Scientist: The target is a DUF2795 domain-containing protein from Archangium: MGGPAPLAQPLHKALLGAVFPLSTEQLVLLARENEAPSVVLSLLGNLAPREFESLDAVQHALESQARETEEPTEPSLTPMPHR

The starting binder is: SLRREARRLVMQIRREGPEEAYRVALSKFERAERAEGAEAEELYMRTIRYARIILDGVPAARNN

In silico complex, binder last:
């Protein structure tokens, strides 16, 4: 099955014309001027403050962030032992 | 004026920046040209802010 749409297209569109390196703050400002959707602005704004060397680095950071907020590998719903 | 500054920066991107950035900046500038009053002023400022972010990343191509 063709994969679901990744963040690559919306991110590239939000950062049209970008010249790297760019800081997290500059990414948000640029995306705002490019009228990025509020979802994209929120995702960028949640990134830790740092400098990014490329669009791929930004995309990778967003994907890593989404994984950390999803689910742990092992649920913490393990039944409590008795006794 | 904001119009004059916006135009100057857009042309600087045309000269020194990537073509994609020029097309985006020009589109924003042309939108401002079609607007009036306070809306036009806001759109020129948007063009200026965009252009400054782009140009800050472009190495200065200056004669020394």
């Amino acid at each position: 099955m063709g994969g679901p749409a990744p963040l690559a297209q919306p991110l590239h569109k939000a950062l049209l014309g970008a010249v790297f390196p760019l800081s997290t703050e500059q990414l948000v400002l640029l995306a705002r001027e490019n009228e990025a959707p509020s979802v994209v602005l929120s995702l960028l704004g949640n990134l830790a403050p740092r400098e990014f060397e490329s669009l791929d680095a930004v995309q990778h950071a967003l994907e890593s962030q989404a994984r950390e907020t999803e689910e742990p590998t092992e649920p913490s719903l393990t039944p409590m032992p008795h006794r | 004026s904001l119009r004059r500054e916006a135009r100057r920066l857009v042309m600087q991107i045309r000269r020194e920046g990537p073509e994609e950035a020029y097309r985006v900046a020009l589109s924003k500038f042309e939108r401002a040209e079609r607007a009036e009053g306070a809306e036009a002023e806001e759109l020129y400022m948007r063009t200026i802010r965009y252009a400054r972010i782009i140009l800050d990343g472009v190495p200065a191509a200056r004669n020394n």

All structures and effects on binding here are computed predictions, not measurements.

Should the binder change Q12E be avoided?

Colleague: Not necessarily; it is predicted to be neutral. Neither glutamine nor glutamate at this helix 1 position keeps in contact with the target, which probably explains the tolerance. Binder Y50 stops packing against target E33, at no evident cost. The starting design remains the template, the best design so far.

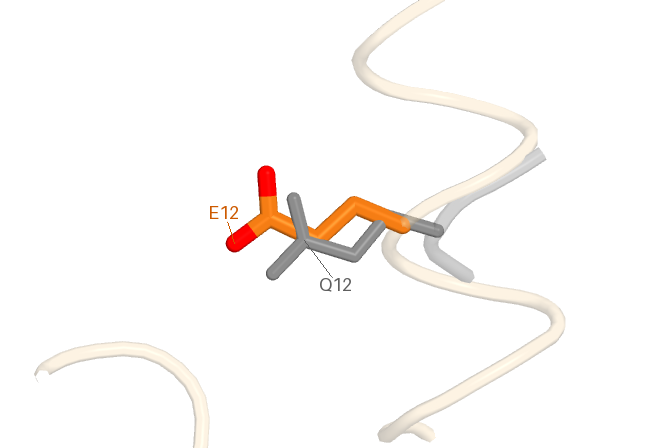
Q12E, with the old side chain gray and the new one orange; target residues, blue in close-ups, are too distant to appear. Dashes in these pictures mark polar contacts in a single prediction; the text counts only contacts that most of the models share.

Scientist: Does P18E+Y50F+G57A improve affinity?

Colleague: Yes, predicted affinity improves, and this candidate becomes the template. In helix 3, A57 rests against target V19, which glycine only grazed. F50 keeps the packing on target L30 and E33, but gives up contact with N34 and tyrosine's hydrogen bond to the L16 backbone. Loop residue E18 lies against target V19, as proline did. Binder I54 shifts from target G17 to V19, and binder D56 loses its hydrogen bond to target Q26. Better burial of V19 may explain the gain, though no single change can take the credit.

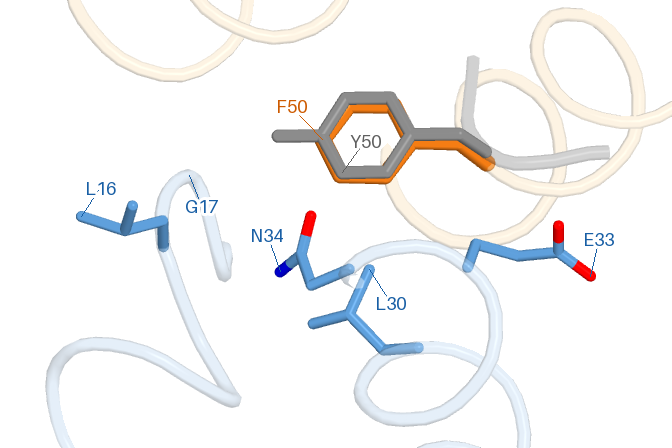
Y50F beside target L16, G17, L30, E33 and N34.

Scientist: How does K28E+R46L+A57L compare with the template?

Colleague: It falls far short, with no reliable binding pose predicted. In the template, helix 2's K28 hydrogen-bonds to target N34 and the E33 backbone, while helix 3's R46 forms salt bridges with target E33 and E35. Removing positive charge and adding an acid probably suits that acidic patch poorly. Leucine at 57 might also crowd target V19.

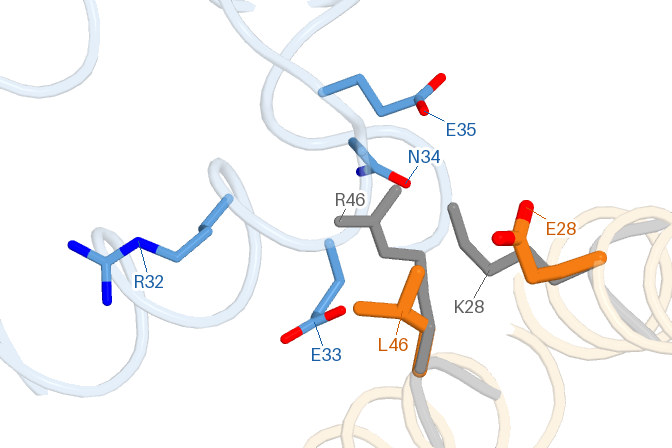
R46L and K28E laid onto the template's pose, with target R32, E33, N34 and E35.

Scientist: Should R31K+R46K+A57Y be avoided?

Colleague: Yes, predicted binding drops sharply, and the binder's placement becomes uncertain. The lysines keep the charge, but may not reproduce the salt bridges from helix 2's R31 to target E35, or from binder R46 to target E33 and E35. Tyrosine also puts a large ring where alanine met target V19. These effects cannot be separated here.

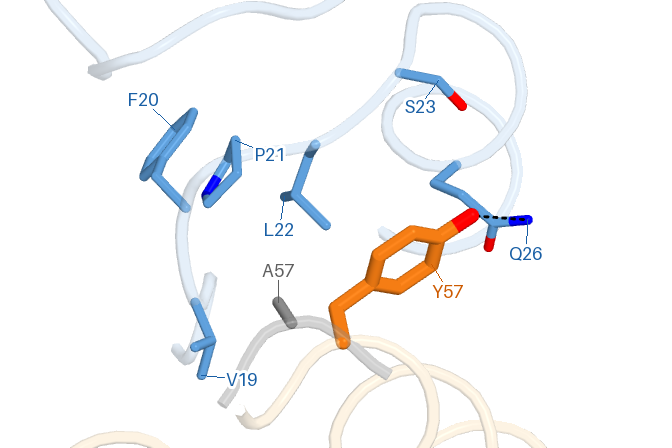
A57Y near target V19, F20, P21, L22, S23 and Q26.

Scientist: Can you tell me whether A21R+R31P+F50K improves affinity?

Colleague: No, modelled affinity drops steeply, and no convincing complex emerges. Arginine replaces a small helix 2 residue lying against target G17. Proline removes the side chain that pairs with target E35 and may distort that helix. Lysine brings a charge where F50 covered target L30. Any of these could be responsible.

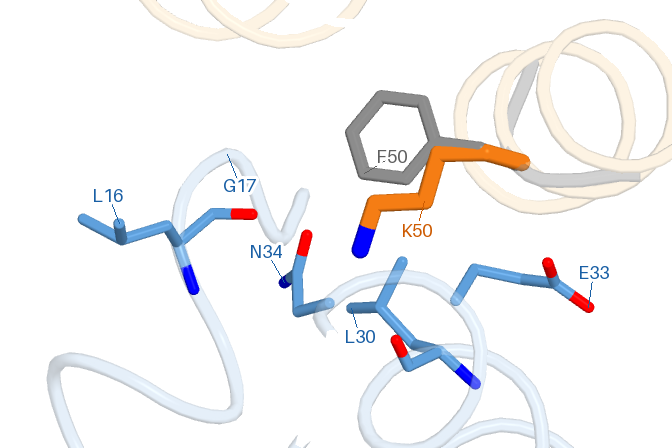
F50K laid onto the template's pose, with target L16, G17, L30, E33 and N34.

Scientist: How does V24A+R46Y+V58A measure up?

Colleague: It is predicted to fall far below the template, without a dependable pose. The alanines shorten side chains that touch target L16 from helix 2 and target V19 from helix 3. Tyrosine cannot form R46's salt bridges, so both nonpolar packing and charge pairing plausibly suffer.

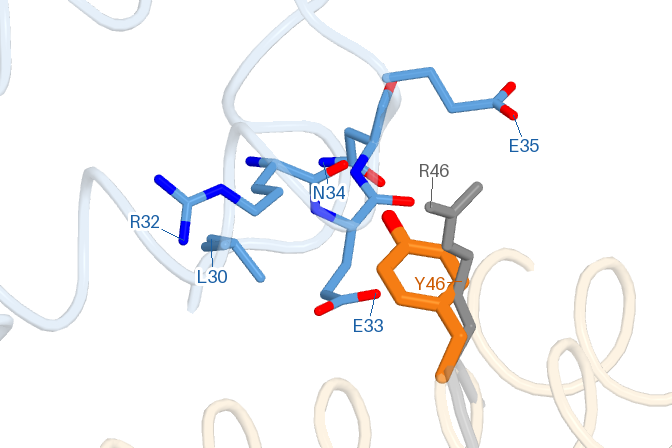
R46Y laid onto the template's pose, with target L30, R32, E33, N34 and E35.

Scientist: Is E18M+E20T+R46H one to avoid?

Colleague: Yes, expected binding falls a long way. M18 still meets target V19, and T20 in helix 2 only brushes target L16 and G17, as glutamate did. H46 packs against and hydrogen-bonds to target E33, but the salt bridges to E33 and E35 disappear. That makes the shorter, mostly uncharged histidine the likeliest cause, although it is not tested alone.

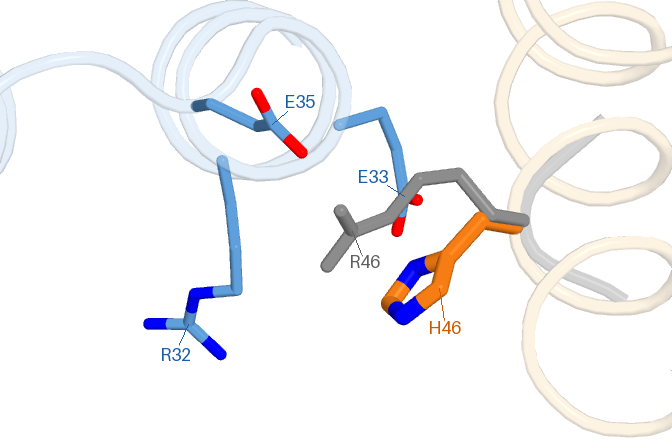
R46H beside target R32, E33 and E35.

Scientist: Does A61R improve affinity?

Colleague: Yes, computed affinity improves. Alanine here, late in helix 3, has no lasting target contact, whereas arginine reaches target V19. Binder A60 also settles against target P21. Arginine seems to help through packing, with its long side chain covering a nonpolar surface. A61R joins the template.

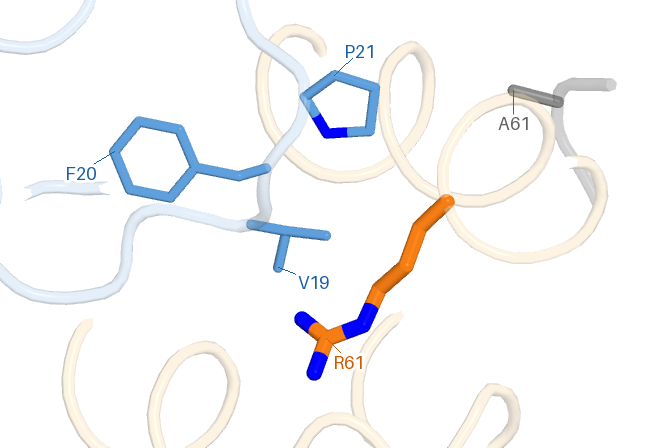
A61R near target V19, F20 and P21, with the old binder laid onto the new pose.

Scientist: How does R61S compare with that template?

Colleague: It falls short in predicted affinity. Serine loses hold of target V19, and binder A60 leaves target P21. This reversal supports the idea that position 61 needs reach, so arginine stays.

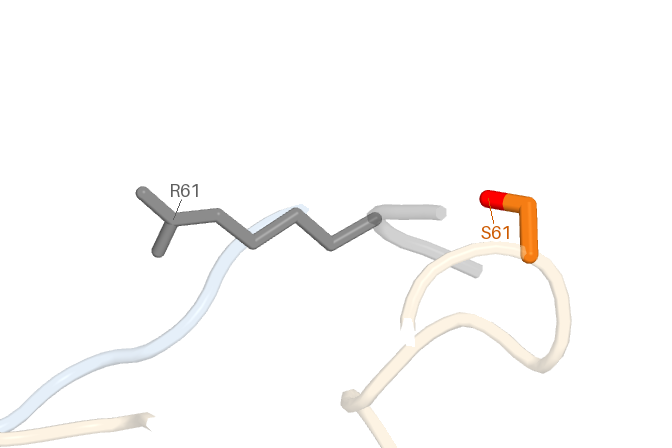
R61S, with the old binder laid onto the new pose and no target residue near enough to draw.

Scientist: Should E20R+R31E+I54V be avoided?

Colleague: Not necessarily; the prediction is neutral, and the template stands. Position 20 still only skims target G17. E31 loses the salt bridge to target E35, and V54 keeps target V19 but loses A18, while binder F50 gains target G17. The R31 bridge therefore looks dispensable, unless the other changes compensate for it.

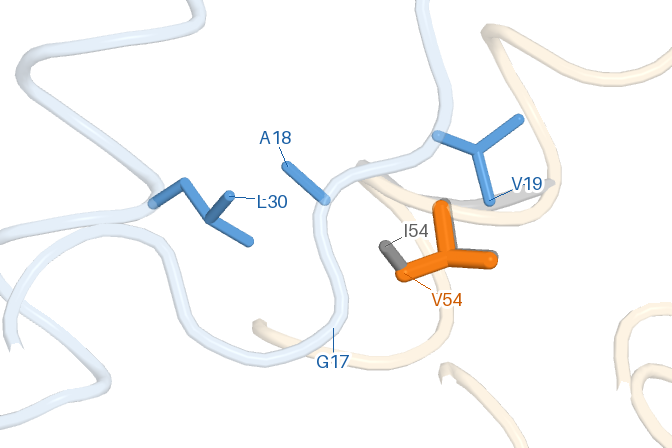
I54V beside target G17, A18, V19 and L30.

Scientist: Can you tell me whether K28L+F50A+I53W raises affinity?

Colleague: No, predicted affinity plunges, and the binder has no trustworthy placement. Leucine cannot make K28's hydrogen bonds, and alanine removes the ring lying on target L30 and E33. In helix 3, I53 fits against target L29 and L30, where tryptophan may be too bulky. A gap beside an overfilled spot is one plausible reading.

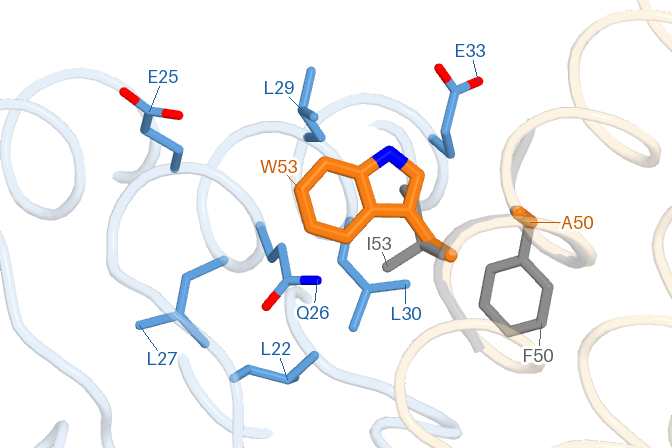
I53W and F50A laid onto the template's pose, with target residues including Q26, L29, L30 and E33.

Scientist: Where does A21K stand against the template?

Colleague: Far below it in the predictions, with no well-defined pose. This change alone is enough to do the damage. A21 lies against target G17, and glycine lets a partner approach its backbone closely, so there is probably no room for a long, charged side chain.

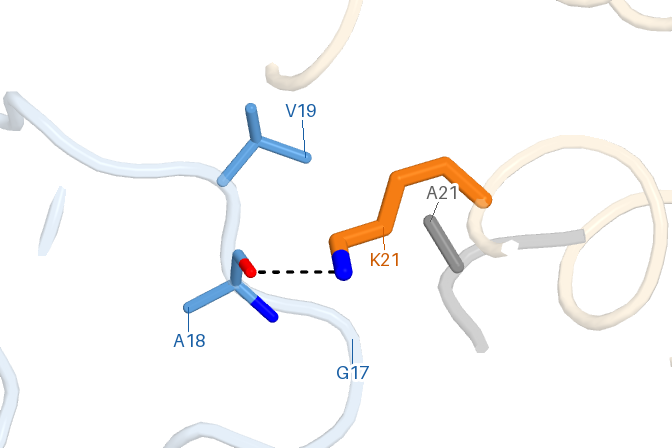
A21K near target G17, A18 and V19.

Scientist: Should F50Y be avoided?

Colleague: Not necessarily; modelled binding is about the same. Tyrosine regains the hydrogen bond to the target's L16 backbone and the contact with N34, while keeping L30 and E33. Binder E20 takes over from V24 in touching target G17. The hydrogen bond may merely repay the cost of taking a hydroxyl out of water. F50 stays, though this suggests Y50F did not drive the earlier gain.

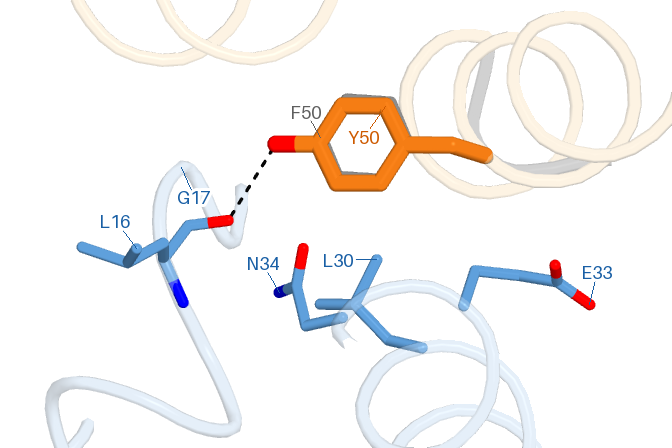
F50Y beside target L16, G17, L30, E33 and N34.

Scientist: Does E18F+I54V+A60T improve affinity?

Colleague: No, computed affinity drops heavily. F18 and V54 still touch target V19, but V54 loses target A18 and T60 loses target P21. Binder R46 lets go of target E35 and hydrogen-bonds to the R32 backbone. Binder D56 regains target Q26, and E20 replaces V24 against target G17. Since I54V was tolerated in another combination, E18F and A60T are the stronger suspects.

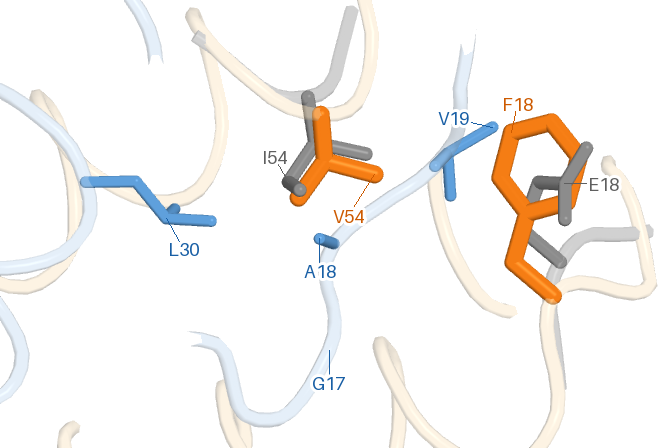
I54V and E18F with target G17, A18, V19 and L30.

Scientist: How does E30R compare with the template?

Colleague: It matches closely in predicted affinity and is not kept. Neither side chain at this helix 2 position engages the target consistently, which is probably why reversing the charge matters little.

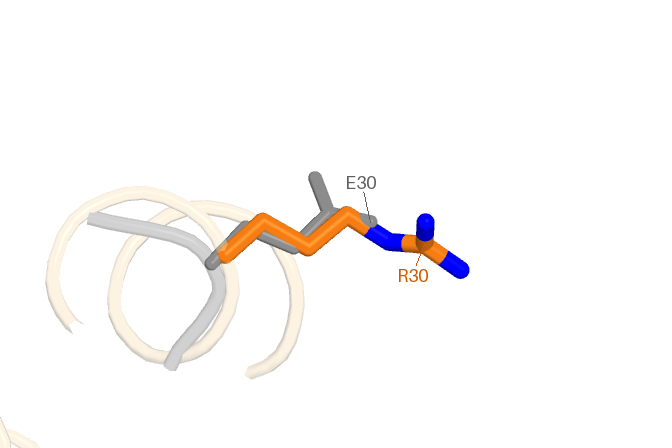
E30R, with no target residue close enough to show.

Scientist: Is I54V+A57I+R61S best avoided?

Colleague: Yes, predicted binding is much weaker. I57 reaches target L22 as well as V19, but V54 now only grazes target G17 and V19. S61 loses target V19, and binder A60 loses target P21. R61S is already unfavorable alone, and the larger residue at 57 may also hold helix 3 away from the target's loop.

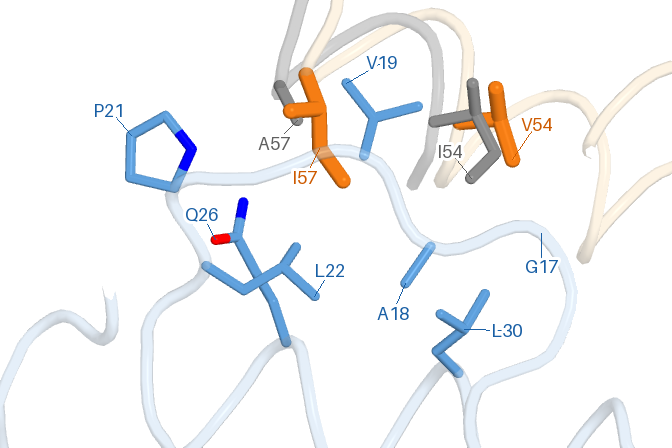
A57I and I54V with target residues including G17, A18, V19, P21 and L22.

Scientist: Does E20L+F50L+I53Y strengthen binding?

Colleague: No, expected affinity falls sharply, leaving no credible pose. Binder E20 has little contact to lose, but F50 and I53 together cover target L30 and its neighbors L29 and E33. Leucine and tyrosine may fit that surface poorly, though without a pose this remains a guess.

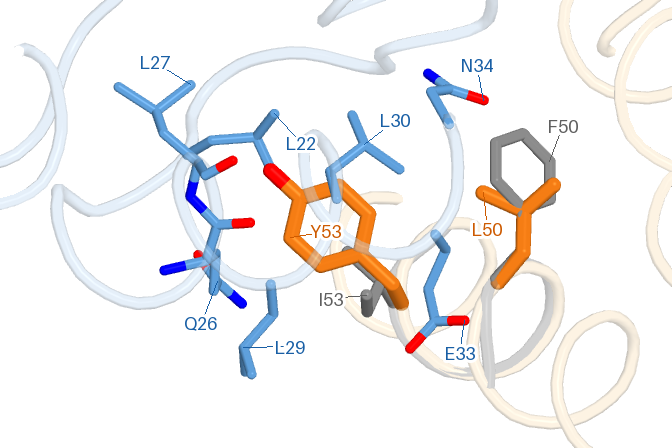
I53Y and F50L laid onto the template's pose, with target residues including L29, L30, E33 and N34.

Scientist: How does R31K+F50Y+R52E compare?

Colleague: It falls short of the template in the prediction. K31 scarcely reaches target E35, and binder R46 loses its packing there. Y50 again hydrogen-bonds to the target's L16 backbone, while position 52 in helix 3 has no stable contact either way. F50Y alone was neutral, and losing the R31 bridge was tolerated before, so the contacts do not fully explain the drop. R52E might weaken the overall attraction to the acidic patch.

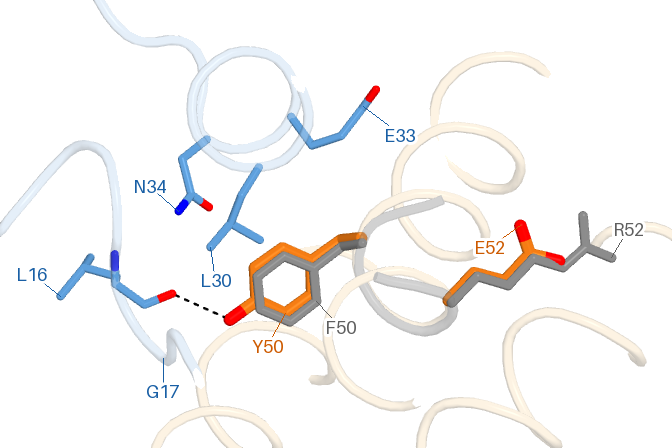
F50Y and R52E with target L16, G17, L30, E33 and N34.

Scientist: Which design is best overall?

Colleague: The one carrying P18E+Y50F+G57A+A61R. It has a confidently modelled interface and is predicted to bind far better than the start: SLRREARRLVMQIRREGEEEAYRVALSKFERAERAEGAEAEELYMRTIRFARIILDAVPARRNN

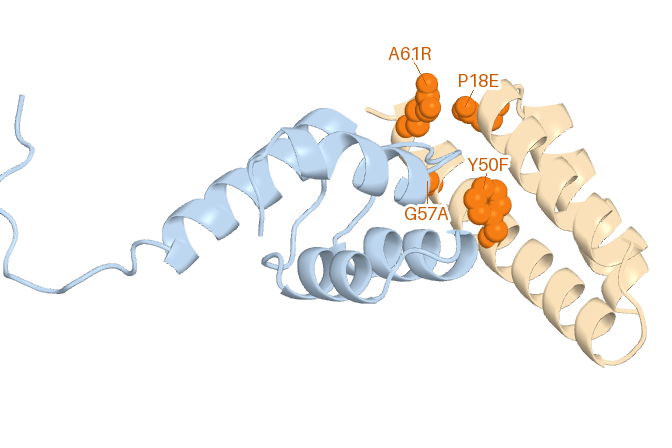
The final complex, with the target pale blue, the binder pale orange and side chains that differ from the start as orange spheres.

Scientist: What does this target want from a binder?

Colleague: The predictions favor close packing around the target's loop at V19, supplied by binder E18, I54, A57 and a long side chain at 61, with A60 against target P21. They favor a small residue at binder position 21, which sits with V24 against target G17. On the target's helix, they favor phenylalanine or tyrosine at binder position 50 and isoleucine at 53, covering target L30. For the acidic patch at target E33 and E35, they favor positive side chains: binder R46 and R49 form salt bridges, and K28 hydrogen-bonds to target E33 and N34. Binder R31 appears less essential, and positions 12 and 30 tolerate the charge changes tried.

They argue against lysine at binder position 21 and a short residue at 61. Every candidate that replaces R46, enlarges A57, removes the ring at 50 or puts an aromatic at 53 is also predicted to bind far worse, though those warnings all rest on combined changes.